Antibody Fv variants against an AraC/XylS-type domain

The target is the HTH AraC/XylS-type domain of the probable thc operon regulatory protein from Rhodococcus erythropolis.

Target sequence: RLAVDYLEAHAQQPLTVAQVARNVGVSVRSLQVGFQNSLGTTPMRQLKIIRMQKARKDLLRADPASEGVTEIAQRWGFLHVGRFAGEYKQTFGVSPSEDLRT

Starting Fv, with VH and VL each numbered sequentially: VH: EVQLVESGGGLVQPGRSLRLSCTASGFTFSDHYMSWVRQAPGKGLEWVAEIRTKPKNYHTEYAESVKGRFTISRDDSKSIVYLQMNSLRTEDTALYYCTRTPQPDLSSPHRYDYYFDVWGKGTTVTVSS VL: DIQMTQSPSSVSASVGDRVTITCRASQSVIDELNWYQQKPGKAPKLLIYAASTLESGVPSRFSGSGSGTDFTLTISSLQPEDFASYFCQQGVQHPFTFGGGTKVEME

Computed backbone of the complex, before any changes:
């Protein structure tokens, strides 16, 4: 719970499992076991989910003349825009370009 | 002074139509997403419809309960949002508020947040036989 | 759809009391949680956005906290003008949904 709050607060930044564990005051193993037991996932997989949700919010509100899919994906730590677009569509059922246009 | 003023409410029979209007003043209307939110007597708030700006191709979204019956539109030259309500039902009886979503402030970490920072006074729609 | 559950549905309080209202989402809304005040016969007024950011002109006795699914609005010392209904609203995805409201009444 504290670790999910930490991930949400630092989603724009490079993060490692060790940094998250240190900042919430637990071992790396305890952090990973806690995420698996509570959420059925890993801390880094949860970070990807949070980043994907944040990117969608940006795409739905951004002016396409001011920001593009590449800029928004990179803002949230997605380095491979094609992979981002595929995962985004699988997650949300629409392309990032379509959300940016609407 | 930023204002939203709704009009066009009234008493109508089920199956009839009404058109609500919302006149905006005191801000750059064309830069803002606009919504309608309703409140049935003694009930909570329900978001009804949203219309976006020209850069977003005036895209619209609707609550499932009104989809296919209601149409939101806007006239940026007159600073007016409309809600065309067709095939009205008794459960559509409510006070209808026009609402504004703030323009993104690119200097803020909350620049793309969805909230309703300005509300009109509302206009009452009563659907009764 | 994301259901928003507020509690309590009403509270009786006196001027000067600390009042706490909770809002729970059926799934994570991250920090996209907003609070509105509605006085009888009036339109809602935005108090707090992004869980904890006060809207301009809102008194500092109002504060918000929480993230994910559990959020709290606190009035540190209730004033006569604070007797009203309060609503939470998630802004993360359509349809935008509101809590059922909490009515703060004079004891």
């Amino acid at each position: 719970r504290l670790a999910v709050d930490y991930l949400e607060a630092h989603a724009q930044q490079p993060l490692t499992v060790a940094q998250v564990a240190r900042n919430v005051g637990v071992s790396v193993r305890s952090l990973q076991v806690g995420f698996q037991n509570s959420l059925g996932t890993t801390p880094m997989r949860q970070l990807k989910i949070i980043r994907m949700q944040k990117a969608r919010k940006d795409l739905l509100r951004a002016d396409p003349a001011s920001e593009g899919v590449t800029e928004i994906a990179q803002r949230w730590g997605f380095l491979h825009v094609g992979r981002f677009a595929g995962e985004y569509k699988q997650t949300f059922g629409v392309s990032p370009s379509e959300d940016l246009r609407t | 002074e930023v204002q939203l003023v709704e009009s066009g409410g009234g008493l109508v029979q089920p199956g009839r139509s009404l058109r609500l209007s919302c006149t905006a003043s005191g801000f750059t209307f064309s830069d803002h997403y606009m919504s309608w939110v309703r409140q049935a007597p003694g009930k909570g708030l329900e978001w009804v419809a949203e219309i976006r700006t020209k850069p977003k191709n005036y895209h619209t979204e609707y609550a499932e309960s009104v989809k296919g019956r209601f149409t939101i539109s806007r006239d940026d030259s007159k600073s007016i949002v409309y809600l065309q309500m067709n095939s009205l039902r008794t459960e559509d009886t409510a006070l209808y508020y026009c609402t504004r979503t703030p323009q993104p402030d690119l200097s803020s970490p909350h620049r793309y947040d969805y909230y309703f920072d300005v509300w009109g006074k509302g206009t009452t729609v009563t659907v009764s036989s | 759809d994301i259901q928003m559950t507020q509690s309590p549905s009403s509270v009786s309080a006196s001027v000067g009391d600390r009042v706490t209202i909770t809002c729970r989402a059926s799934q994570s809304v991250i920090d996209e949680l907003n609070w509105y005040q509605q006085k009888p016969g009036k339109a809602p007024k935005l108090l707090i956005y992004a869980a904890s950011t006060l809207e301009s002109g809102v008194p500092s006795r109002f504060s918000g906290s929480g993230s994910g699914t559990d959020f709290t609005l606190t009035i540190s010392s209730l004033q006569p003008e604070d007797f009203a209904s309060y609503f939470c609203q998630q802004g993360v995805q359509h349809p935008f949904t509101f809590g059922g409201g909490t009515k703060v009444e004079m004891e």

All structures and outcomes described here are computed predictions, and none comes from an experiment.

The first design carries VH Tyr114Asp, which does essentially nothing to predicted binding. In CDR-H3, the tyrosine rests against target Arg61, whereas the aspartate forms salt bridges with both Arg61 and Lys57. Among other shifts, neighbouring VH Asp113 loses its own bridge to target Lys57, so the gains and losses may simply cancel. The starting Fv remains the current lead.

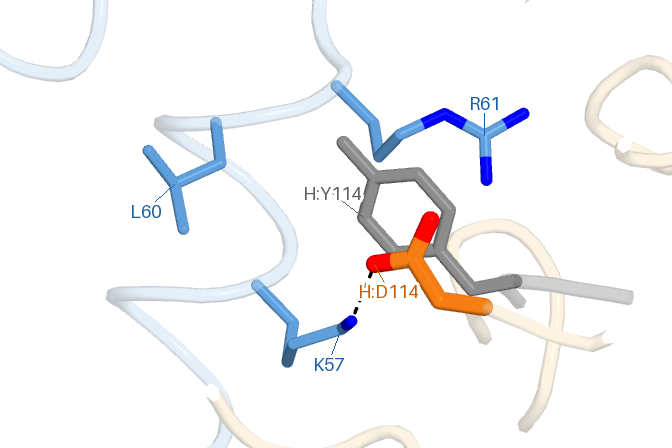
VH Tyr114Asp, with the old side chain in gray, the new one in orange, and target Lys57, Leu60 and Arg61 in blue. Only one of the repeated predictions is pictured each time, with dashes for its possible hydrogen bonds; the description keeps to bonds found in a majority of the models.

Following VH Asp113Asn, predicted binding is reduced. This CDR-H3 aspartate pairs with target Lys57 and hydrogen-bonds through its backbone to target Arg61. Asparagine has nearly the same shape but no charge, which suggests that the charge matters here. The mutant cannot be placed reliably on the target, so its contacts are unknown.

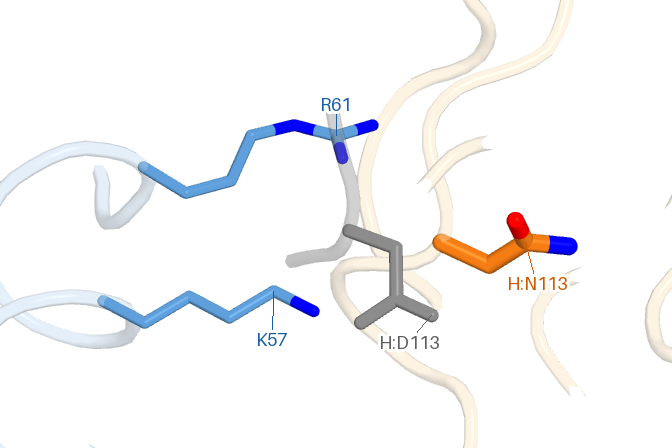
VH Asp113Asn beside target Lys57 and Arg61.

VH Pro55Val appears neutral in the predictions. Either side chain at this CDR-H2 position leans on target Asp63, so a small nonpolar group seems sufficient. A few contacts form elsewhere and VH Tyr112 loses a backbone hydrogen bond, with no net benefit. The proline stays.

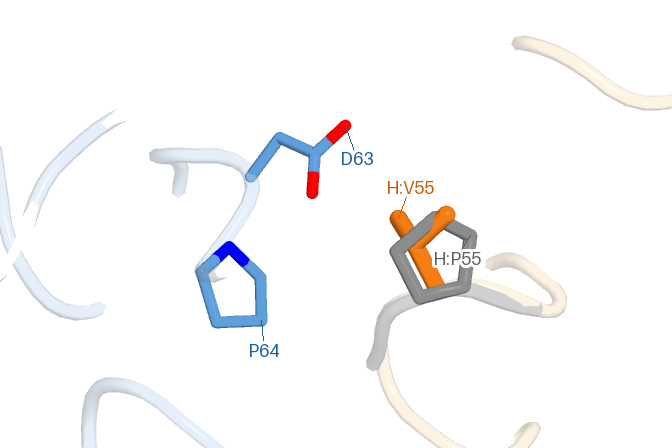
VH Pro55Val with target Asp63 and Pro64.

With VH Tyr112Asp, computed binding comes out weaker than for the current lead. The tyrosine, in CDR-H3, lies across target Lys57, Asp58, Arg61 and Ala62 and hydrogen-bonds to target Glu67. No dependable complex emerges for the mutant, but aspartate would remove that broad surface and put a negative charge near two target carboxylates.

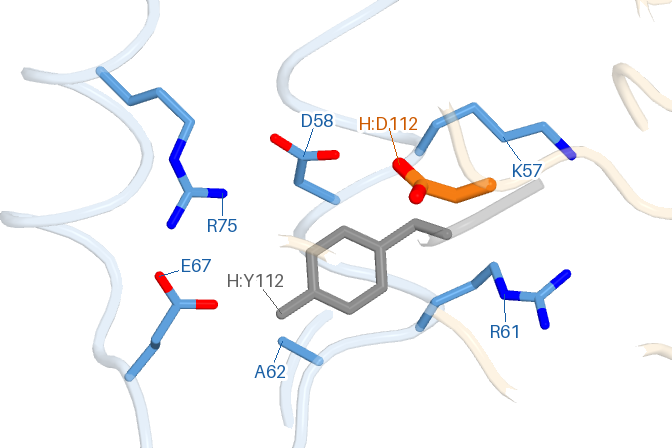
VH Tyr112Asp among target Lys57, Asp58, Arg61, Ala62, Glu67 and Arg75.

The thing to know about VH Tyr112His is that it also weakens the modelled interaction. Histidine keeps an aromatic ring and can hydrogen-bond, but it is shorter, and may be unable to cover the same patch while reaching target Glu67. That is an inference from the tyrosine's contacts, since the mutant's placement is uncertain.

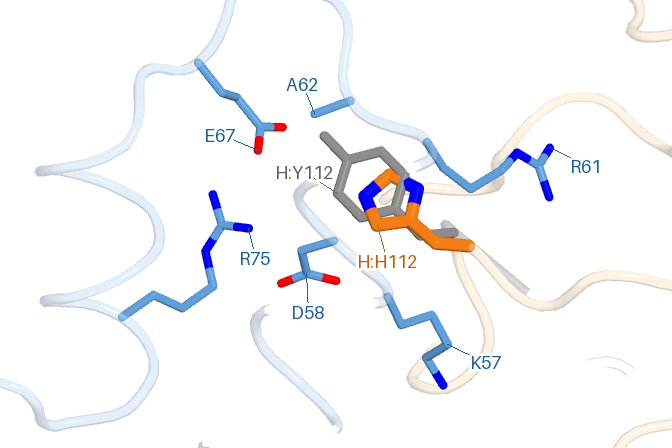
VH Tyr112His among target Lys57, Asp58, Arg61, Ala62, Glu67 and Arg75.

According to the model, VH Arg52Tyr probably impairs recognition of the target. The CDR-H2 arginine lies against Thr102, the last residue of the target sequence, and hydrogen-bonds to its backbone. A rigid ring is plausibly a poor substitute for this long, flexible donor, although there is no trustworthy mutant complex to inspect.

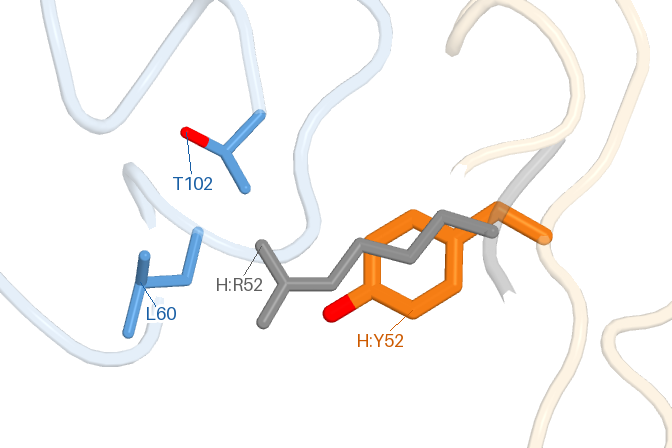
VH Arg52Tyr near target Leu60 and Thr102.

What VL Gly91Thr does to predicted binding is improve it greatly. Neither glycine nor threonine at this CDR-L3 position keeps a contact with the target. The gains are elsewhere: VH Tyr112 now packs against target Glu67, and the backbone of VL Gly68 hydrogen-bonds to target Glu8. Threonine may stiffen the loop or support its neighbours, though the contacts alone do not explain so large an effect. This design becomes the current lead.

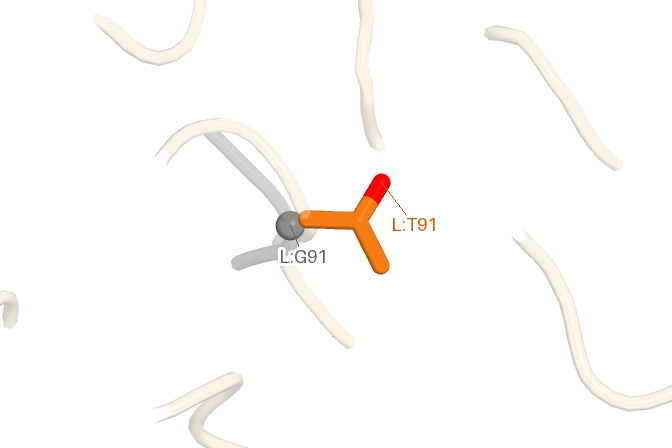
VL Gly91Thr, with no target residue near enough to be drawn.

Following VH Tyr114Glu, predicted binding falls sharply. Glutamate still lies against target Arg61 and even adds a salt bridge to it, but the surroundings rearrange. VH Tyr33 moves its hydrogen bond from the backbone of target Leu60 to that of Arg61, VH Arg52 switches from target Thr102 to Leu60, and VH Pro55 leaves target Asp63. The new pairing may cost more than it returns. Aspartate is tolerated here in the starting Fv, so charge alone is an unlikely explanation; length or the changed background could matter.

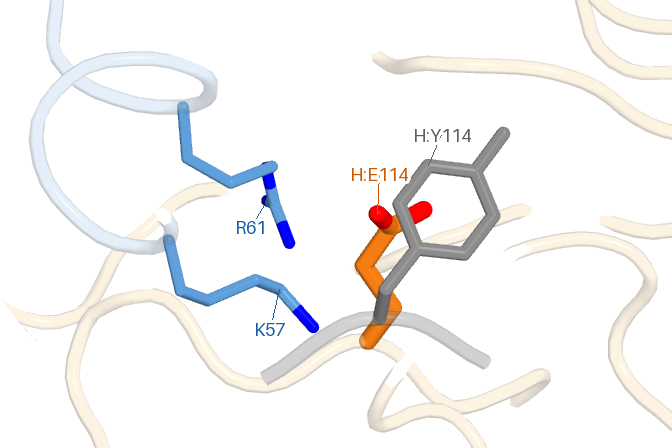
VH Tyr114Glu beside target Lys57 and Arg61.

In the predictions, VH Pro104Glu appears to make little difference. In the current lead this CDR-H3 proline sits against target Arg61. Glutamate instead hydrogen-bonds to target Ser66 and the backbone of target Asp63, but it also approaches that aspartate's negative charge, and VH Tyr112 loses its backbone bond to target Arg61. The trade looks even, and the mutation is not kept.

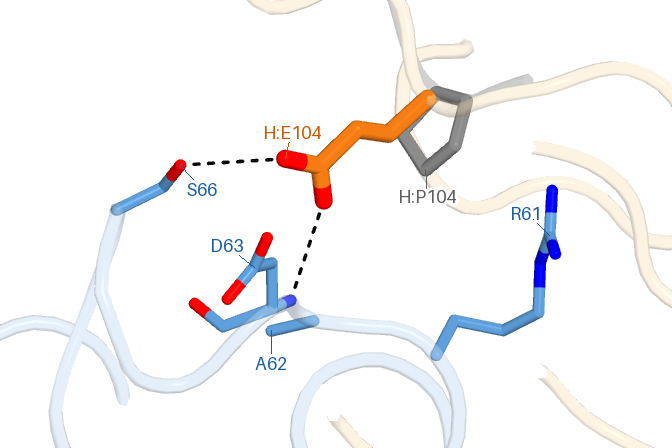
VH Pro104Glu with target Arg61, Ala62, Asp63 and Ser66.

With VH Asp113Asn, now made alongside VL Thr91, computed binding comes out far weaker than for the current lead. Again the charge that pairs with target Lys57 is removed, and again the model finds no convincing arrangement. The improved background evidently does not make this aspartate dispensable.

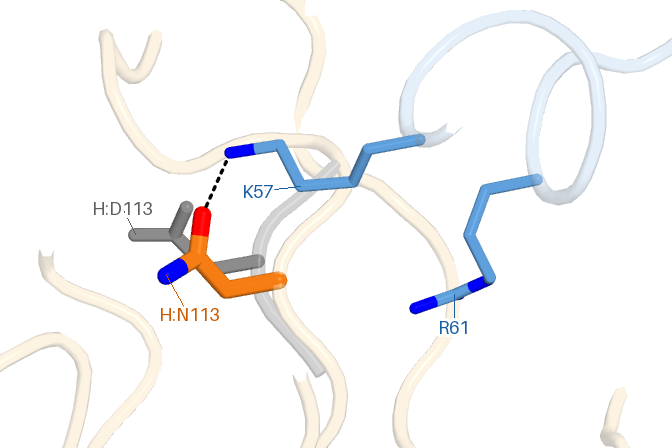
VH Asp113Asn shown with target Lys57 and Arg61.

The main point about VH Asp113Thr is that it weakens the predicted interaction. Threonine only grazes target Lys57 and Arg61, where aspartate makes a salt bridge and a backbone hydrogen bond. Next door, VH Tyr112 loses its backbone bond to target Arg61 and its packing against Glu67, while VH Pro55 comes away from target Asp63. The aspartate may therefore help seat this stretch of CDR-H3 as well as supplying charge.

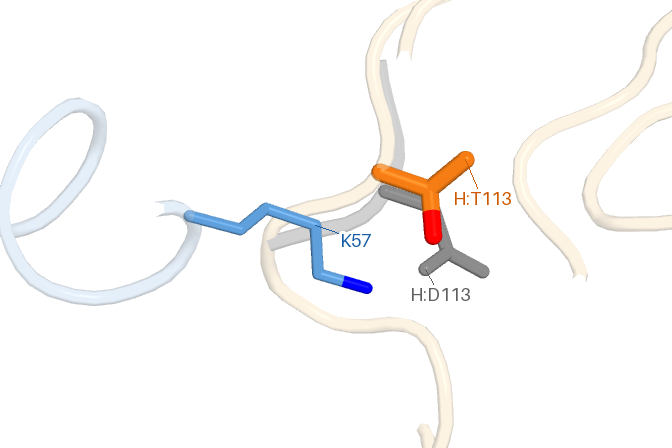
VH Asp113Thr beside target Lys57.

By the model's account, VL Ile30Phe probably leaves recognition intact. The CDR-L1 isoleucine touches target Glu8 and Gln53, and the larger phenylalanine also reaches target Ile50. Against that, VL Glu32 loses its salt bridge to target Lys57, and both contacts that arrived with VL Thr91 disappear. The extra surface seems only to offset these losses, so isoleucine stays.

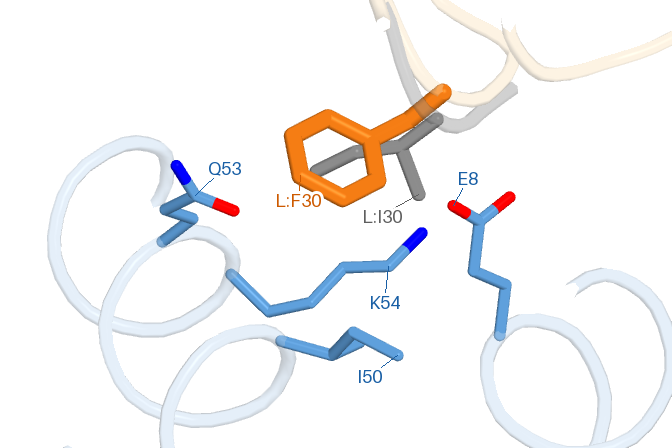
VL Ile30Phe among target Glu8, Ile50, Gln53 and Lys54.

What VH Tyr112Trp does to expected binding is reduce it severely. In the current lead, tyrosine fits against target Asp58, Arg61, Ala62 and Glu67 and hydrogen-bonds to the last of these. Tryptophan is bulkier and lacks the hydroxyl, and its complex cannot be modelled with confidence. Taken with the aspartate and histidine designs, this suggests that the site favors tyrosine's particular size and polar tip.

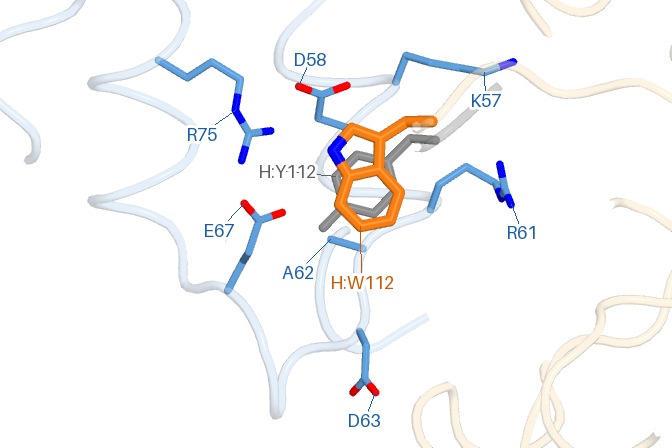
VH Tyr112Trp among target Lys57, Asp58, Arg61, Ala62, Asp63, Glu67 and Arg75.

Following VL Val92Leu, predicted binding is enhanced. Valine at this CDR-L3 position has no persistent contact with the target, while leucine, one carbon longer, just brushes Gln53 on a target helix. It may fill a little space at the edge of the interface, although so light a touch is only a partial explanation. This design becomes the current lead, carrying VL Thr91 with it.

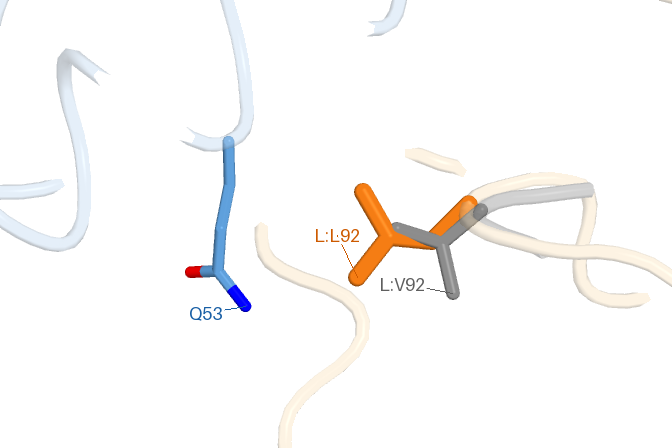
VL Val92Leu near target Gln53.

VL Asp31Asn appears neutral for computed binding. Its CDR-L1 salt bridge to target Lys54 becomes a hydrogen bond, and VL Ser67 and Asp70 pick up contacts with target Arg1. In contrast to VH Asp113, this aspartate can apparently give up its charge, perhaps because the amide still engages the lysine. The current lead is unchanged.

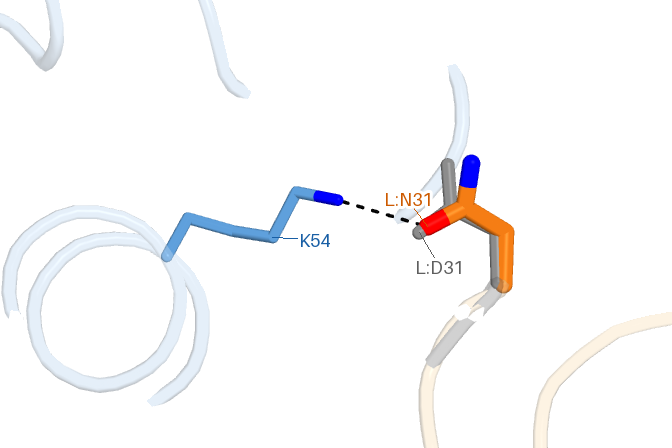
VL Asp31Asn beside target Lys54.

With VH Arg111Asp, modelled binding comes out weaker than for the current lead. This CDR-H3 arginine sits near target Arg75, a like charge, but it also forms a salt bridge with target Glu67. The short aspartate holds on to neither, and VH Tyr112 stops packing against that glutamate. New contacts elsewhere, including VH Pro109 against target Arg75, do not compensate. The bridge seems to be worth more than relief from the repulsion.

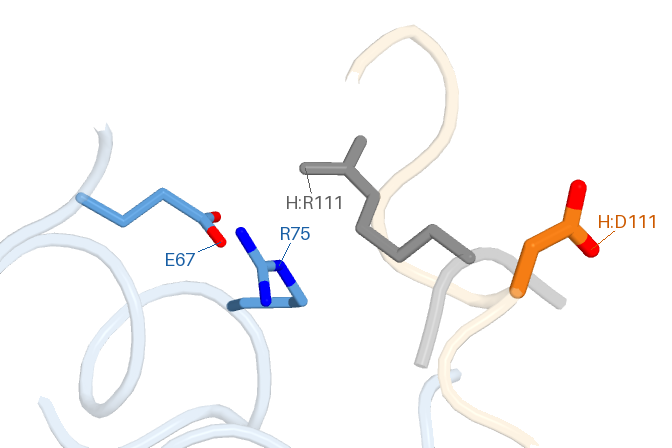
VH Arg111Asp with target Glu67 and Arg75.

The thing to know about VL Ser28Arg is that it slightly strengthens the predicted interaction. Serine in CDR-L1 hydrogen-bonds to target Glu8, whereas arginine lies along target Val4 and forms salt bridges with both Asp5 and Glu8, about a helical turn apart. Framework residue VL Ser67 loses its hydrogen bond to target Asp5, which may be why the gain is small. The mutation joins the current lead.

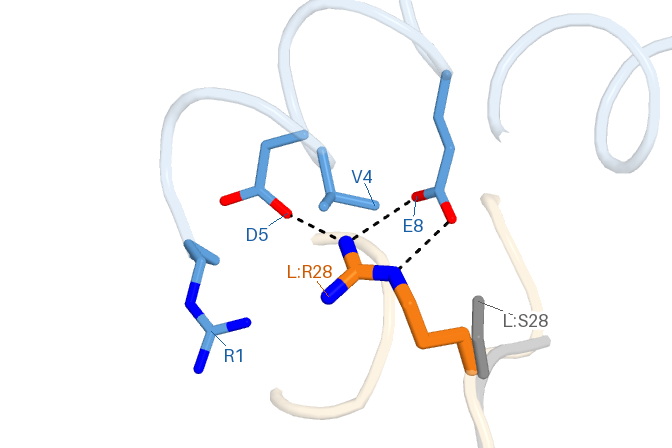
VL Ser28Arg with target Arg1, Val4, Asp5 and Glu8.

According to the model, VH Asn57Glu probably leaves recognition as it is. The CDR-H2 asparagine hydrogen-bonds to the backbone of target Arg101, while glutamate lies against that residue and pairs with its charge. The backbone of VL Thr91 gains a hydrogen bond to target Lys57, but VH Asp113 loses its bridge to the same lysine. One ion pair is in effect exchanged for another, and the mutation is not carried forward.

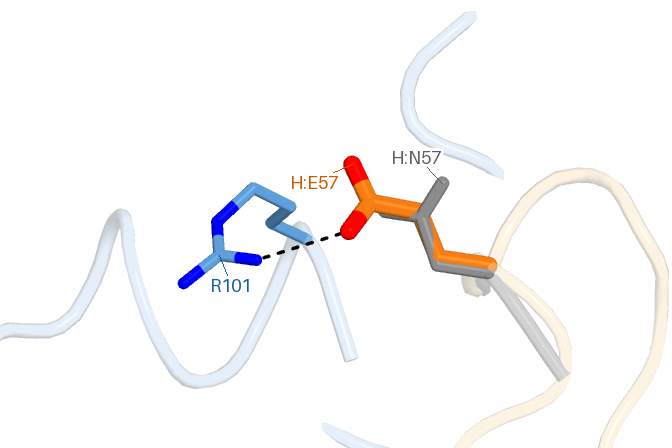
VH Asn57Glu beside target Arg101.

The best design overall combines VL Ser28Arg, Gly91Thr and Val92Leu with an unchanged VH. It is predicted to bind far better than the starting Fv, and its interface is modelled with confidence.

Final Fv: VH: EVQLVESGGGLVQPGRSLRLSCTASGFTFSDHYMSWVRQAPGKGLEWVAEIRTKPKNYHTEYAESVKGRFTISRDDSKSIVYLQMNSLRTEDTALYYCTRTPQPDLSSPHRYDYYFDVWGKGTTVTVSS VL: DIQMTQSPSSVSASVGDRVTITCRASQRVIDELNWYQQKPGKAPKLLIYAASTLESGVPSRFSGSGSGTDFTLTISSLQPEDFASYFCQQTLQHPFTFGGGTKVEME

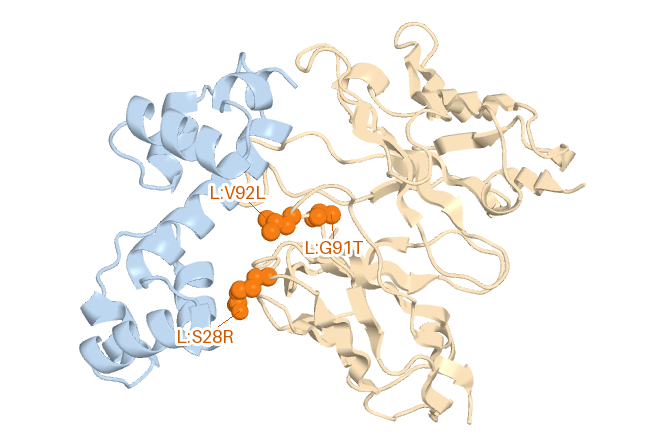
The whole final complex, with the target in pale blue, the Fv in pale orange, and side chains that differ from the start as orange spheres.

The predictions favor an interface centred on CDR-H3 against target Lys57, Arg61 and Glu67. VH Tyr112 supplies a ring and hydroxyl that none of the tested replacements matches, VH Asp113 supplies a carboxylate for the lysine, and VH Arg111 offers a long, positive side chain to the glutamate. VH Tyr114 is best left against target Arg61, and VH Arg52 is preferred over tyrosine as a donor to the backbone of target Thr102.

In VL, the predictions favor threonine over glycine at position 91 most strongly, apparently for indirect reasons. Next comes leucine at 92, within reach of target Gln53, and then, by a small margin, arginine at 28 facing target Asp5 and Glu8. VH positions 55, 57 and 104 and VL positions 30 and 31 accept the substitutions tried without benefiting from them.

The changes to avoid, on these predictions, are resizing VH Tyr112, neutralizing VH Asp113, reversing the charge of VH Arg111 and placing glutamate at VH position 114. An added salt bridge is no guarantee of better predicted binding to this target, since it often comes at the expense of contacts already in place.